Fitting a helical minibinder to a nucleotidyltransferase

A protein surface that mixes charged and nonpolar side chains poses a double problem. A binder must cover the hydrocarbon closely while giving nearby polar groups either a partner or access to water. The target here, a nucleotidyltransferase, presents such a surface to an 88-residue minibinder. All structures and effects on binding described here come from a prediction model, so they are presumably reasonable estimates, but none is a measurement.

Target sequence: MPEKSPVLYLEDILDSIEKIQKYLGDSSFDEFLENEMLIDAVIRNLEVIGEAAGHIAPEIRVKYPEIEWKKIVGLRNILIHDYSGIDLDIVWDVIKYRLNPLETNVRQVLKEEKSHEG

Starting binder: MSEERRRQISEVAEDILERLLDAFEEVARETGNYEYSEEAVDQFQRGFFSGLSKAELEALVDADQEQWEAFDDRIKREAEEFLAELEQ

Co-folded model of the target and the binder:
């Protein structure tokens, strides 16, 4: 059975990364902690990233091992803000150290997948 | 809190995800449950994290072997309970 194109999910990932970066701006960690609306917006977009990654077919994911798919998909299982004291330190680590490499890799994957469809 | 400490906490959380998956698969094998879905694994992992406090997560950053063994025992018990209910 042919798998659906990953392009829309990859674009969702990129859009969500861009939103997080725009919302965060130059905020420090202390400023982030004091801004509940910013926290909610960032967490929501991280959840979108994990969900979109989970919809990408396994046969596509194996083509691009440079992306840590299990960690990205699993991110939504760590970020359960409704039921836990989920550590905003984890959220901050992700936005400071993981989003830029992820964006770079996803842009390359999207470029390659679009060329295969084109 | 320092950037190194935040990274350690994040790494422990990722280690826990892998331990949860490993325990889920081990218990599923031991109990003959070969038809579980990826969604069931998601539900197990999410449920476990919803019951995990920040203080517990931070304590694991500094945990010794004995503490990790106790934590892995907890993970296995919760996987057993989850899979038993799933089979009902």
């Amino acid at each position: 059975m042919p798998e659906k194109s990953p392009v829309l999910y990859l674009e969702d990932i990129l859009d969500s990364i861009e939103k997080i970066q725009k919302y965060l701006g130059d905020s420090s960690f202390d400023e982030f902690l004091e801004n509940e609306m910013l926290i909610d917006a960032v967490i929501r977009n991280l959840e979108v990233i994990g969900e979109a990654a989970g919809h990408i077919a396994p046969e596509i994911r194996v083509k691009y091992p440079e992306i840590e798919w299990k960690k990205i998909v699993g991110l939504r299982n760590i970020l359960i803000h409704d039921y836990s004291g989920i550590d905003l330190d984890i959220v901050w680590d992700v936005i400071k150290y993981r989003l830029n490499p992820l964006e770079t890799n996803v842009r390359q994957v999207l470029k390659e997948e679009k060329s295969h469809e084109g | 809190m320092s950037e190194e400490r935040r990274r350690q906490i994040s790494e422990v959380a990722e280690d826990i995800l892998e331990r949860l998956l490993d325990a889920f698969e081990e218990v599923a094998r031991e109990t003959g449950n070969y038809e579980y879905s990826e969604e069931a694994v998601d539900q197990f992992q999410r449920g476990f994290f919803s019951g995990l406090s920040k203080a517990e997560l931070e304590a694991l950053v500094d945990a010794d072997q004995e503490q990790w063994e106790a934590f892995d025992d907890r993970i296995k018990r919760e996987a057993e309970e989850f899979l038993a209910e799933l089979e009902q």

At the start, the binder's first helix runs along target residues K71, G74, I78, D89, I90, D93, Y97 and R98. Its second helix meets target R76, N77, I78 and I80. Each variant is made from the best design so far, called the parent, and compared with it.

The swap T31->R is predicted to be neutral. Neither threonine nor arginine at this first-helix position holds a lasting contact with the target. Binder D42 newly rests against target N77, without evident benefit, and the parent stays.

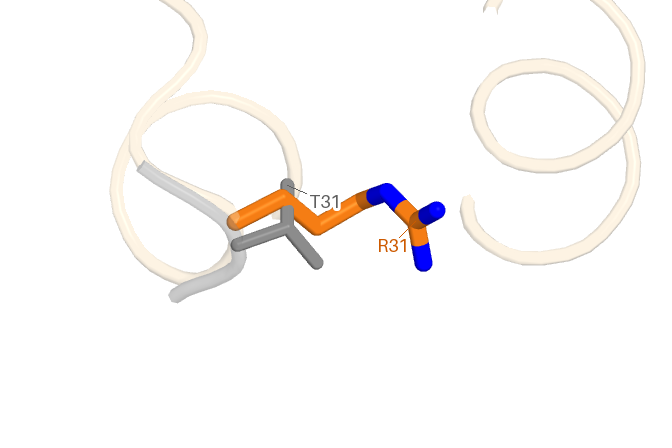
T31->R, with the old side chain gray and the new one orange; target residues, blue in the close-ups, are too distant to appear here. In every panel, a dashed line is a polar contact in that particular model; a bond that most other predictions lack is treated as absent in the text.

D42->S + F49->L is predicted to weaken binding. In the parent's second helix, D42 forms a salt bridge with target R76 and a hydrogen bond with target N77, while F49 lies against target I78. The variant cannot be placed reliably on the target. Losing the charge, the aromatic surface or both could be responsible, and neither swap is kept.

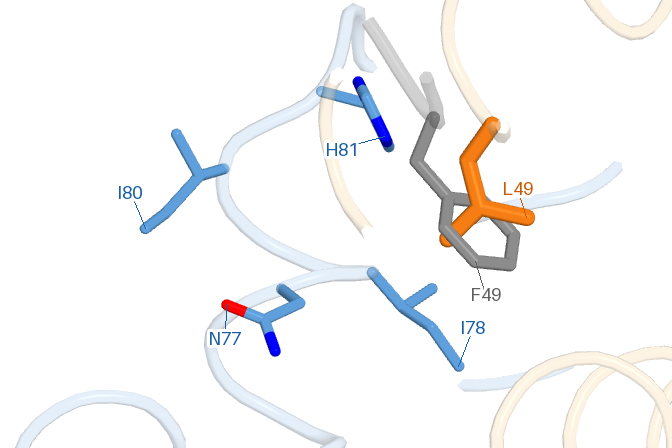
F49->L, with target N77, I78, I80 and H81.

S10->Y comes out behind in the prediction. The parent's serine, on the first helix, sits against target D93 and hydrogen-bonds to both it and target R98. The variant's binding geometry is uncertain, but a plausible reading is that tyrosine holds its hydroxyl too far out, on a ring too large for this spot.

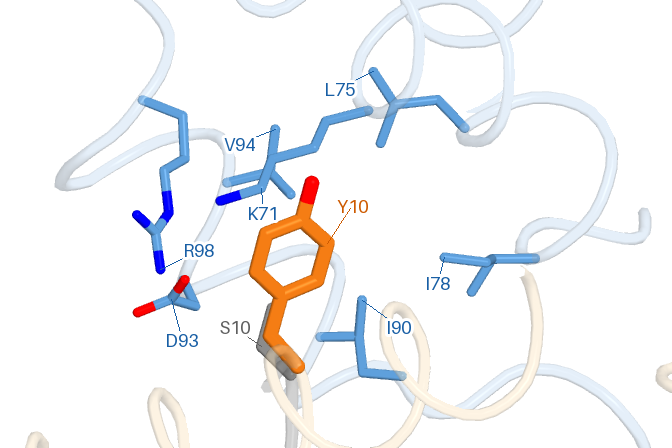
S10->Y among target residues including I90, D93, V94 and R98.

With T31->R + E38->Q, the modelled interaction gets stronger. Binder R31 still has no stable partner. On the second helix, E38 only grazes target R61, and Q38 only grazes target V73 and R76. Elsewhere, binder R7 settles against target Y97, and binder D42 against target N77. Since T31->R alone is neutral, the gain probably involves Q38, alone or in combination, though its faint contacts do not explain why. This variant becomes the parent.

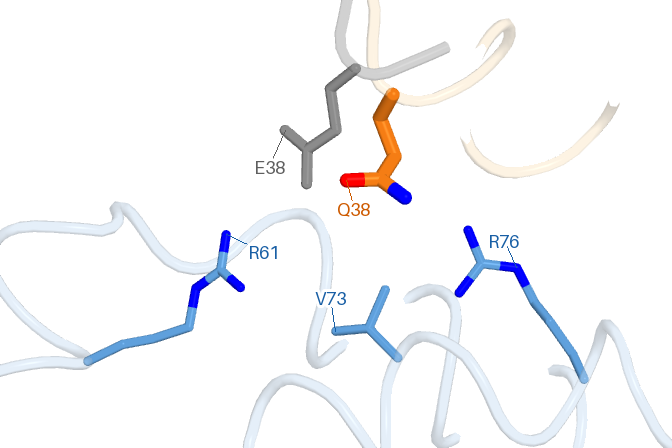
E38->Q, with target R61, V73 and R76.

S10->K is predicted to diminish binding sharply. Lysine might seem a natural partner for target D93, but the parent's serine already hydrogen-bonds to that residue at close range, and the variant finds no dependable placement. The long chain probably lacks room, and its charge may also be unwelcome near target R98.

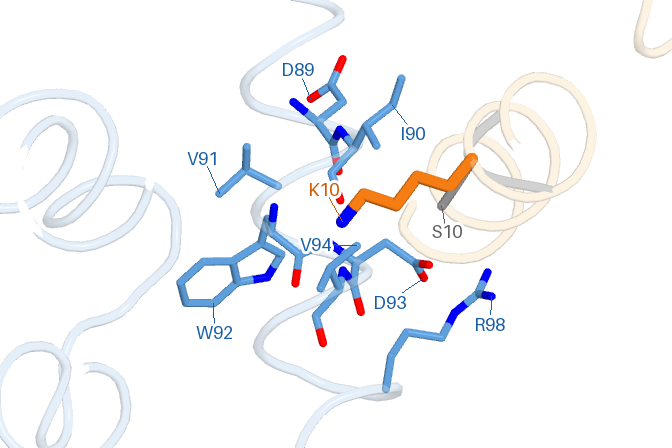
S10->K, laid onto the parent's pose, with target residues including D89, I90, D93 and R98.

E18->R is predicted to be deleterious. The first-helix glutamate just brushes target K71, whereas arginine keeps no regular contact, and binder R7 leaves target Y97. Charges act over a distance, so the reversal may turn a loose attraction to the lysine into repulsion.

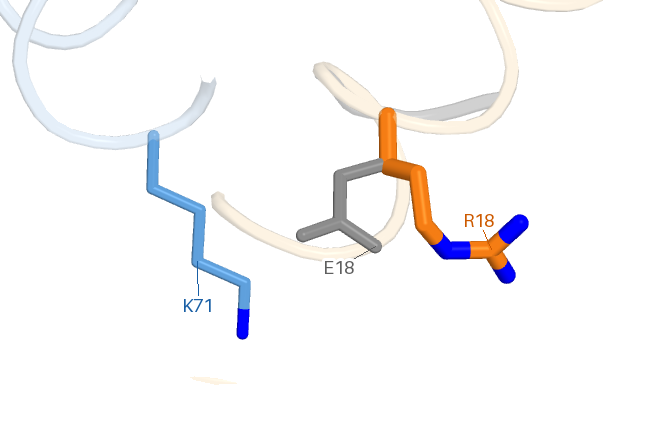
E18->R, with target K71.

R46->Y, on the second helix, is predicted to weaken binding. The parent's arginine hydrogen-bonds to target N77 and leans on N77 and I80, although it lies near the like charge of target R76. Tyrosine touches the same two residues without the hydrogen bond, and binder D42 loses its packing against target N77.

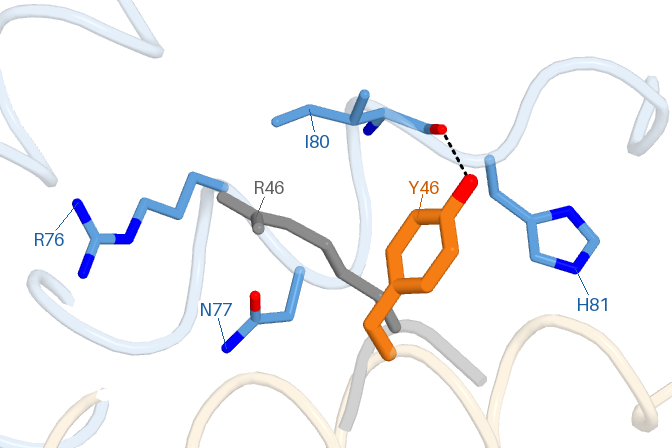
R46->Y, with target R76, N77, I80 and H81.

R46->S leaves predicted binding about the same, and the parent stays. Serine touches only target N77, giving up the hydrogen bond and the contact with target I80, but also removing the charge near target R76. These effects may cancel. The lost hydrogen bond alone therefore seems insufficient to explain the tyrosine result, and the ring may disturb the arrangement around target N77.

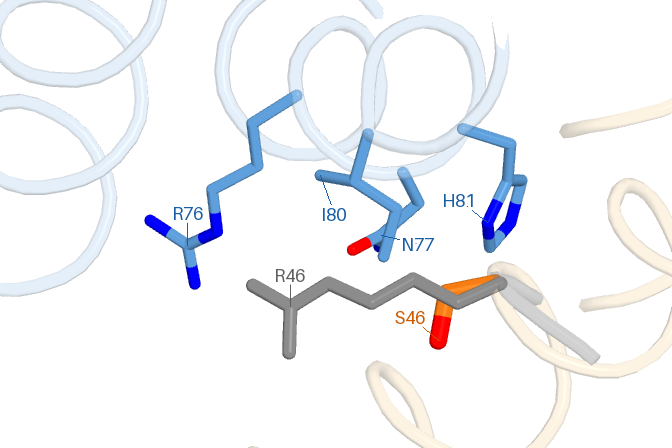
R46->S, with target R76, N77, I80 and H81.

E18->W comes out behind in the prediction. Tryptophan loses the glutamate's light touch on target K71 and finds nothing to rest on. Because a neutral replacement and a positive one both fall short, the common cause is probably the loss of negative charge.

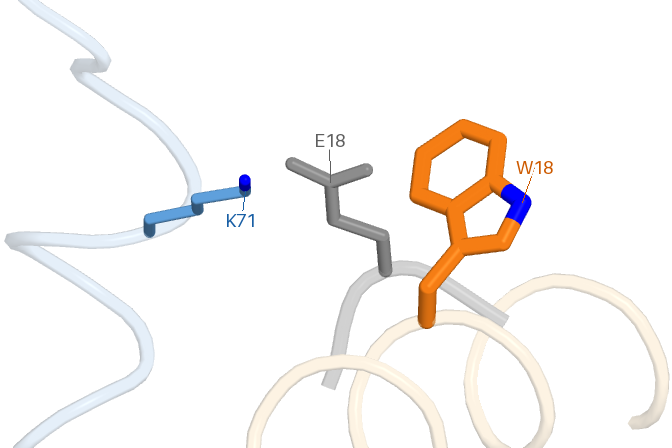
E18->W, with target K71.

E14->Q is predicted to boost binding greatly. The parent's glutamate, on the first helix, lies against target K71 and forms a salt bridge with target R98, but it is also near the negative target E68. Glutamine touches both K71 and R98 while carrying no charge. Further along the helix, binder D15 and D22 gain salt bridges to target K71 and K70 respectively, and binder E18 meets K70. Relief from repulsion, together with these new pairings, seems to outweigh the lost bridge. The swap is carried forward.

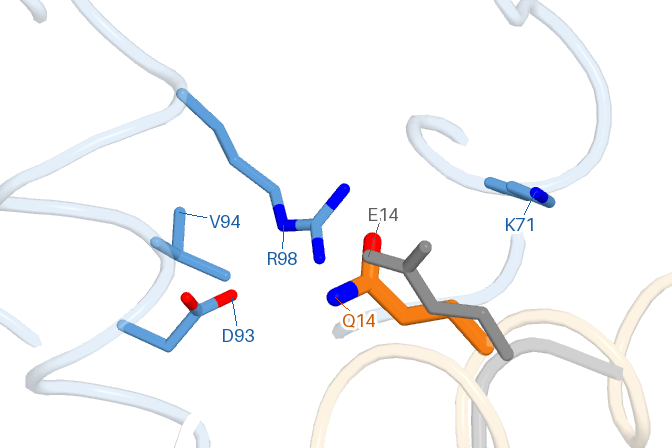
E14->Q, with target K71, D93, V94 and R98.

With R7->E + R46->K, the modelled interaction gets weaker. Binder R7, on the first helix, forms a salt bridge with target D93 and lies against target Y97; glutamate loses both contacts and sets a like charge beside D93. Binder K46 touches target N77 and I80 but lacks the arginine's hydrogen bond, and a backbone hydrogen bond between binder F49 and target Y83 also disappears. The charge reversal is chemically unfavorable, but the two swaps' shares cannot be separated.

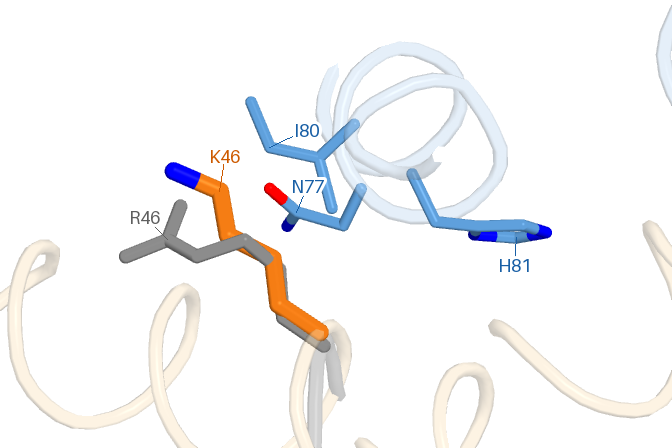
R46->K, with target N77, I80 and H81.

D42->T + R46->H is predicted to be strongly deleterious. Both parent residues hydrogen-bond to target N77, and D42 also pairs with target R76. No trustworthy arrangement emerges for the variant. Both variants that replace D42 fare badly, which suggests that its carboxylate matters, although each carries a second swap.

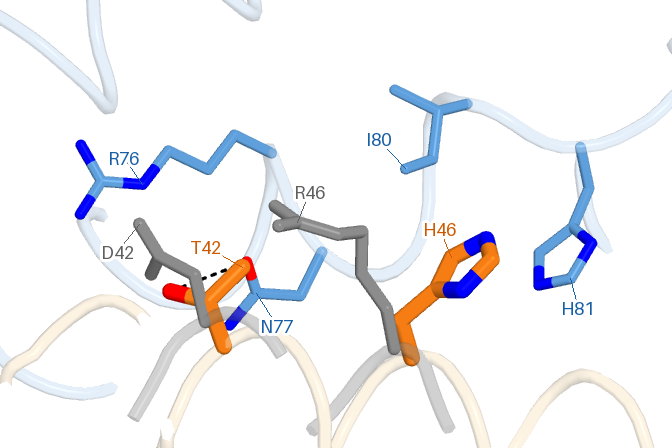
D42->T + R46->H, with target R76, N77, I80 and H81.

Q14->L comes out ahead in the prediction and joins the parent. Like glutamine, leucine lies against target K71 and R98. Lysine and arginine carry their charges on hydrocarbon stems, which a nonpolar side chain can plausibly cover without the cost of stripping water from an amide or carboxylate. The gain comes even though binder F49 loses its backbone hydrogen bond with target Y83 and binder E58 parts from target I86.

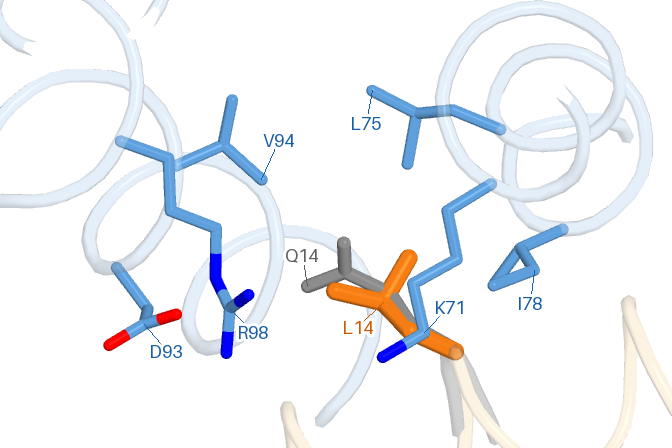
Q14->L among target residues including K71, L75, I78 and R98.

S10->F is predicted to weaken binding severely. Phenylalanine reaches target V94 and R98 as well as I90 and D93, but cannot make the serine's hydrogen bond to D93. Binder R7 trades its salt bridge with D93 for a hydrogen bond to target Y97, and binder E11 pairs with target R98, while binder R6 and I9 lose their respective contacts with target F29 and I86. The ring appears to push the helix out of position, consistent with the results for tyrosine and lysine.

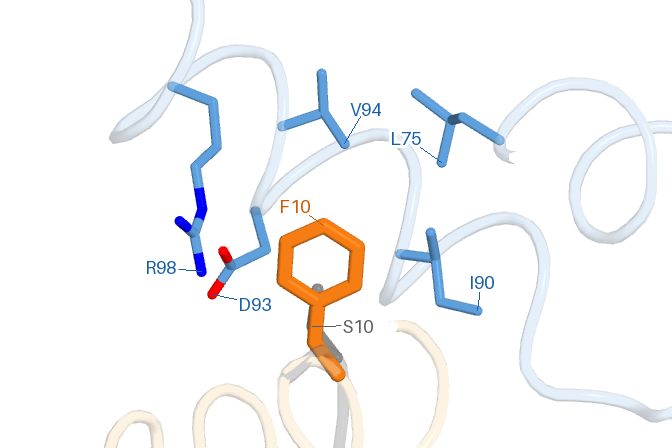
S10->F, with target L75, I90, D93, V94 and R98.

A13->M + D15->Y, both on the first helix, is predicted to diminish binding. Methionine extends the alanine's contact with target I90 to I78 and I86, while binder I9 loses touch with I86. Tyrosine merely skims target K71, where aspartate makes a salt bridge. Crowding, the lost charge pair or both may outweigh the added nonpolar contact.

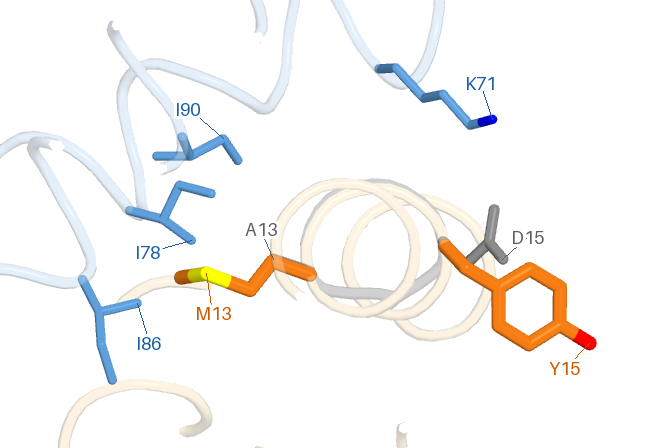
A13->M + D15->Y, with target K71, I78, I86 and I90.

L17->A is predicted to be neutral and is not adopted. Alanine at this first-helix position still meets target G74 and I78. Binder A13 and L14 now reach I78, and L14 also reaches target L75, while binder R7 loses its bridge to target D93. The neighbors may be compensating for the smaller side chain.

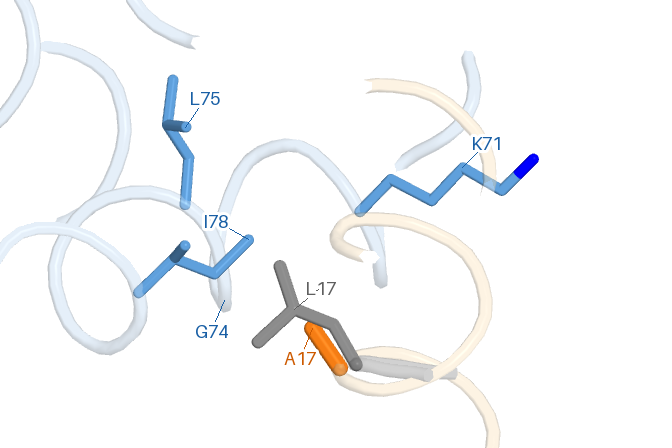
L17->A, with target K71, G74, L75 and I78.

S50->T comes out level with the parent in the prediction. This second-helix serine has only glancing contact with target I80 and H81, and threonine only with I80. An extra methyl group at the edge of the interface apparently matters little, and the serine stays.

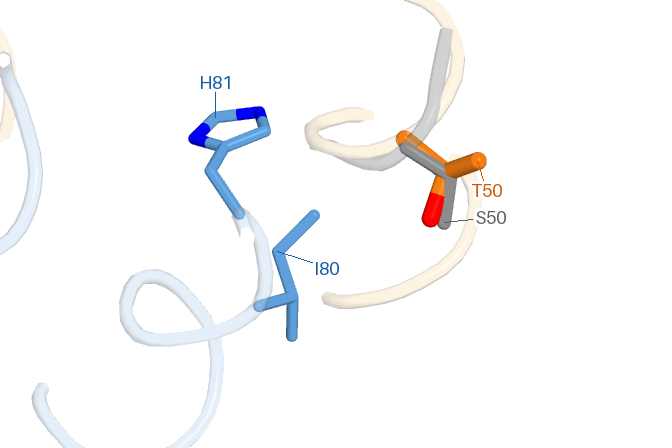
S50->T, with target I80 and H81.

The best design overall carries E14->L + T31->R + E38->Q. It is predicted to bind far more strongly than the starting binder, and its interface is modelled with confidence.

Final binder: MSEERRRQISEVALDILERLLDAFEEVARERGNYEYSQEAVDQFQRGFFSGLSKAELEALVDADQEQWEAFDDRIKREAEEFLAELEQ

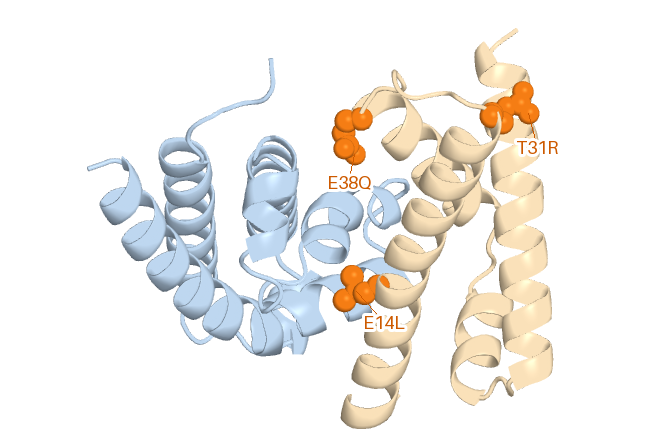
The whole final complex, with the target pale blue, the binder pale orange and the side chains that differ from the start as orange spheres.

On the binder's first helix, the predictions favor a small hydrogen-bonding residue at position 10, facing target D93, and an uncharged one at position 14, preferably leucine, against target K71 and R98. Charges are matched on either side: binder R6 and R7 pair with target D89 and D93, while acidic D15, E18 and D22 face target K70 and K71. Nonpolar binder residues I9, A13, L17 and F49 cover target I78, I86 and I90, with alanine tolerated at position 17. On the second helix, the favored design keeps D42 paired with target R76, and D42, Q45 and R46 hydrogen-bonded to target N77, although serine is tolerated at position 46.

The predictions argue against large side chains at binder position 10, loss of the acid at 18 and tyrosine at 46. Less certainly, because the evidence comes from paired swaps, they also discourage giving up the salt bridges of binder R7, D15 and D42.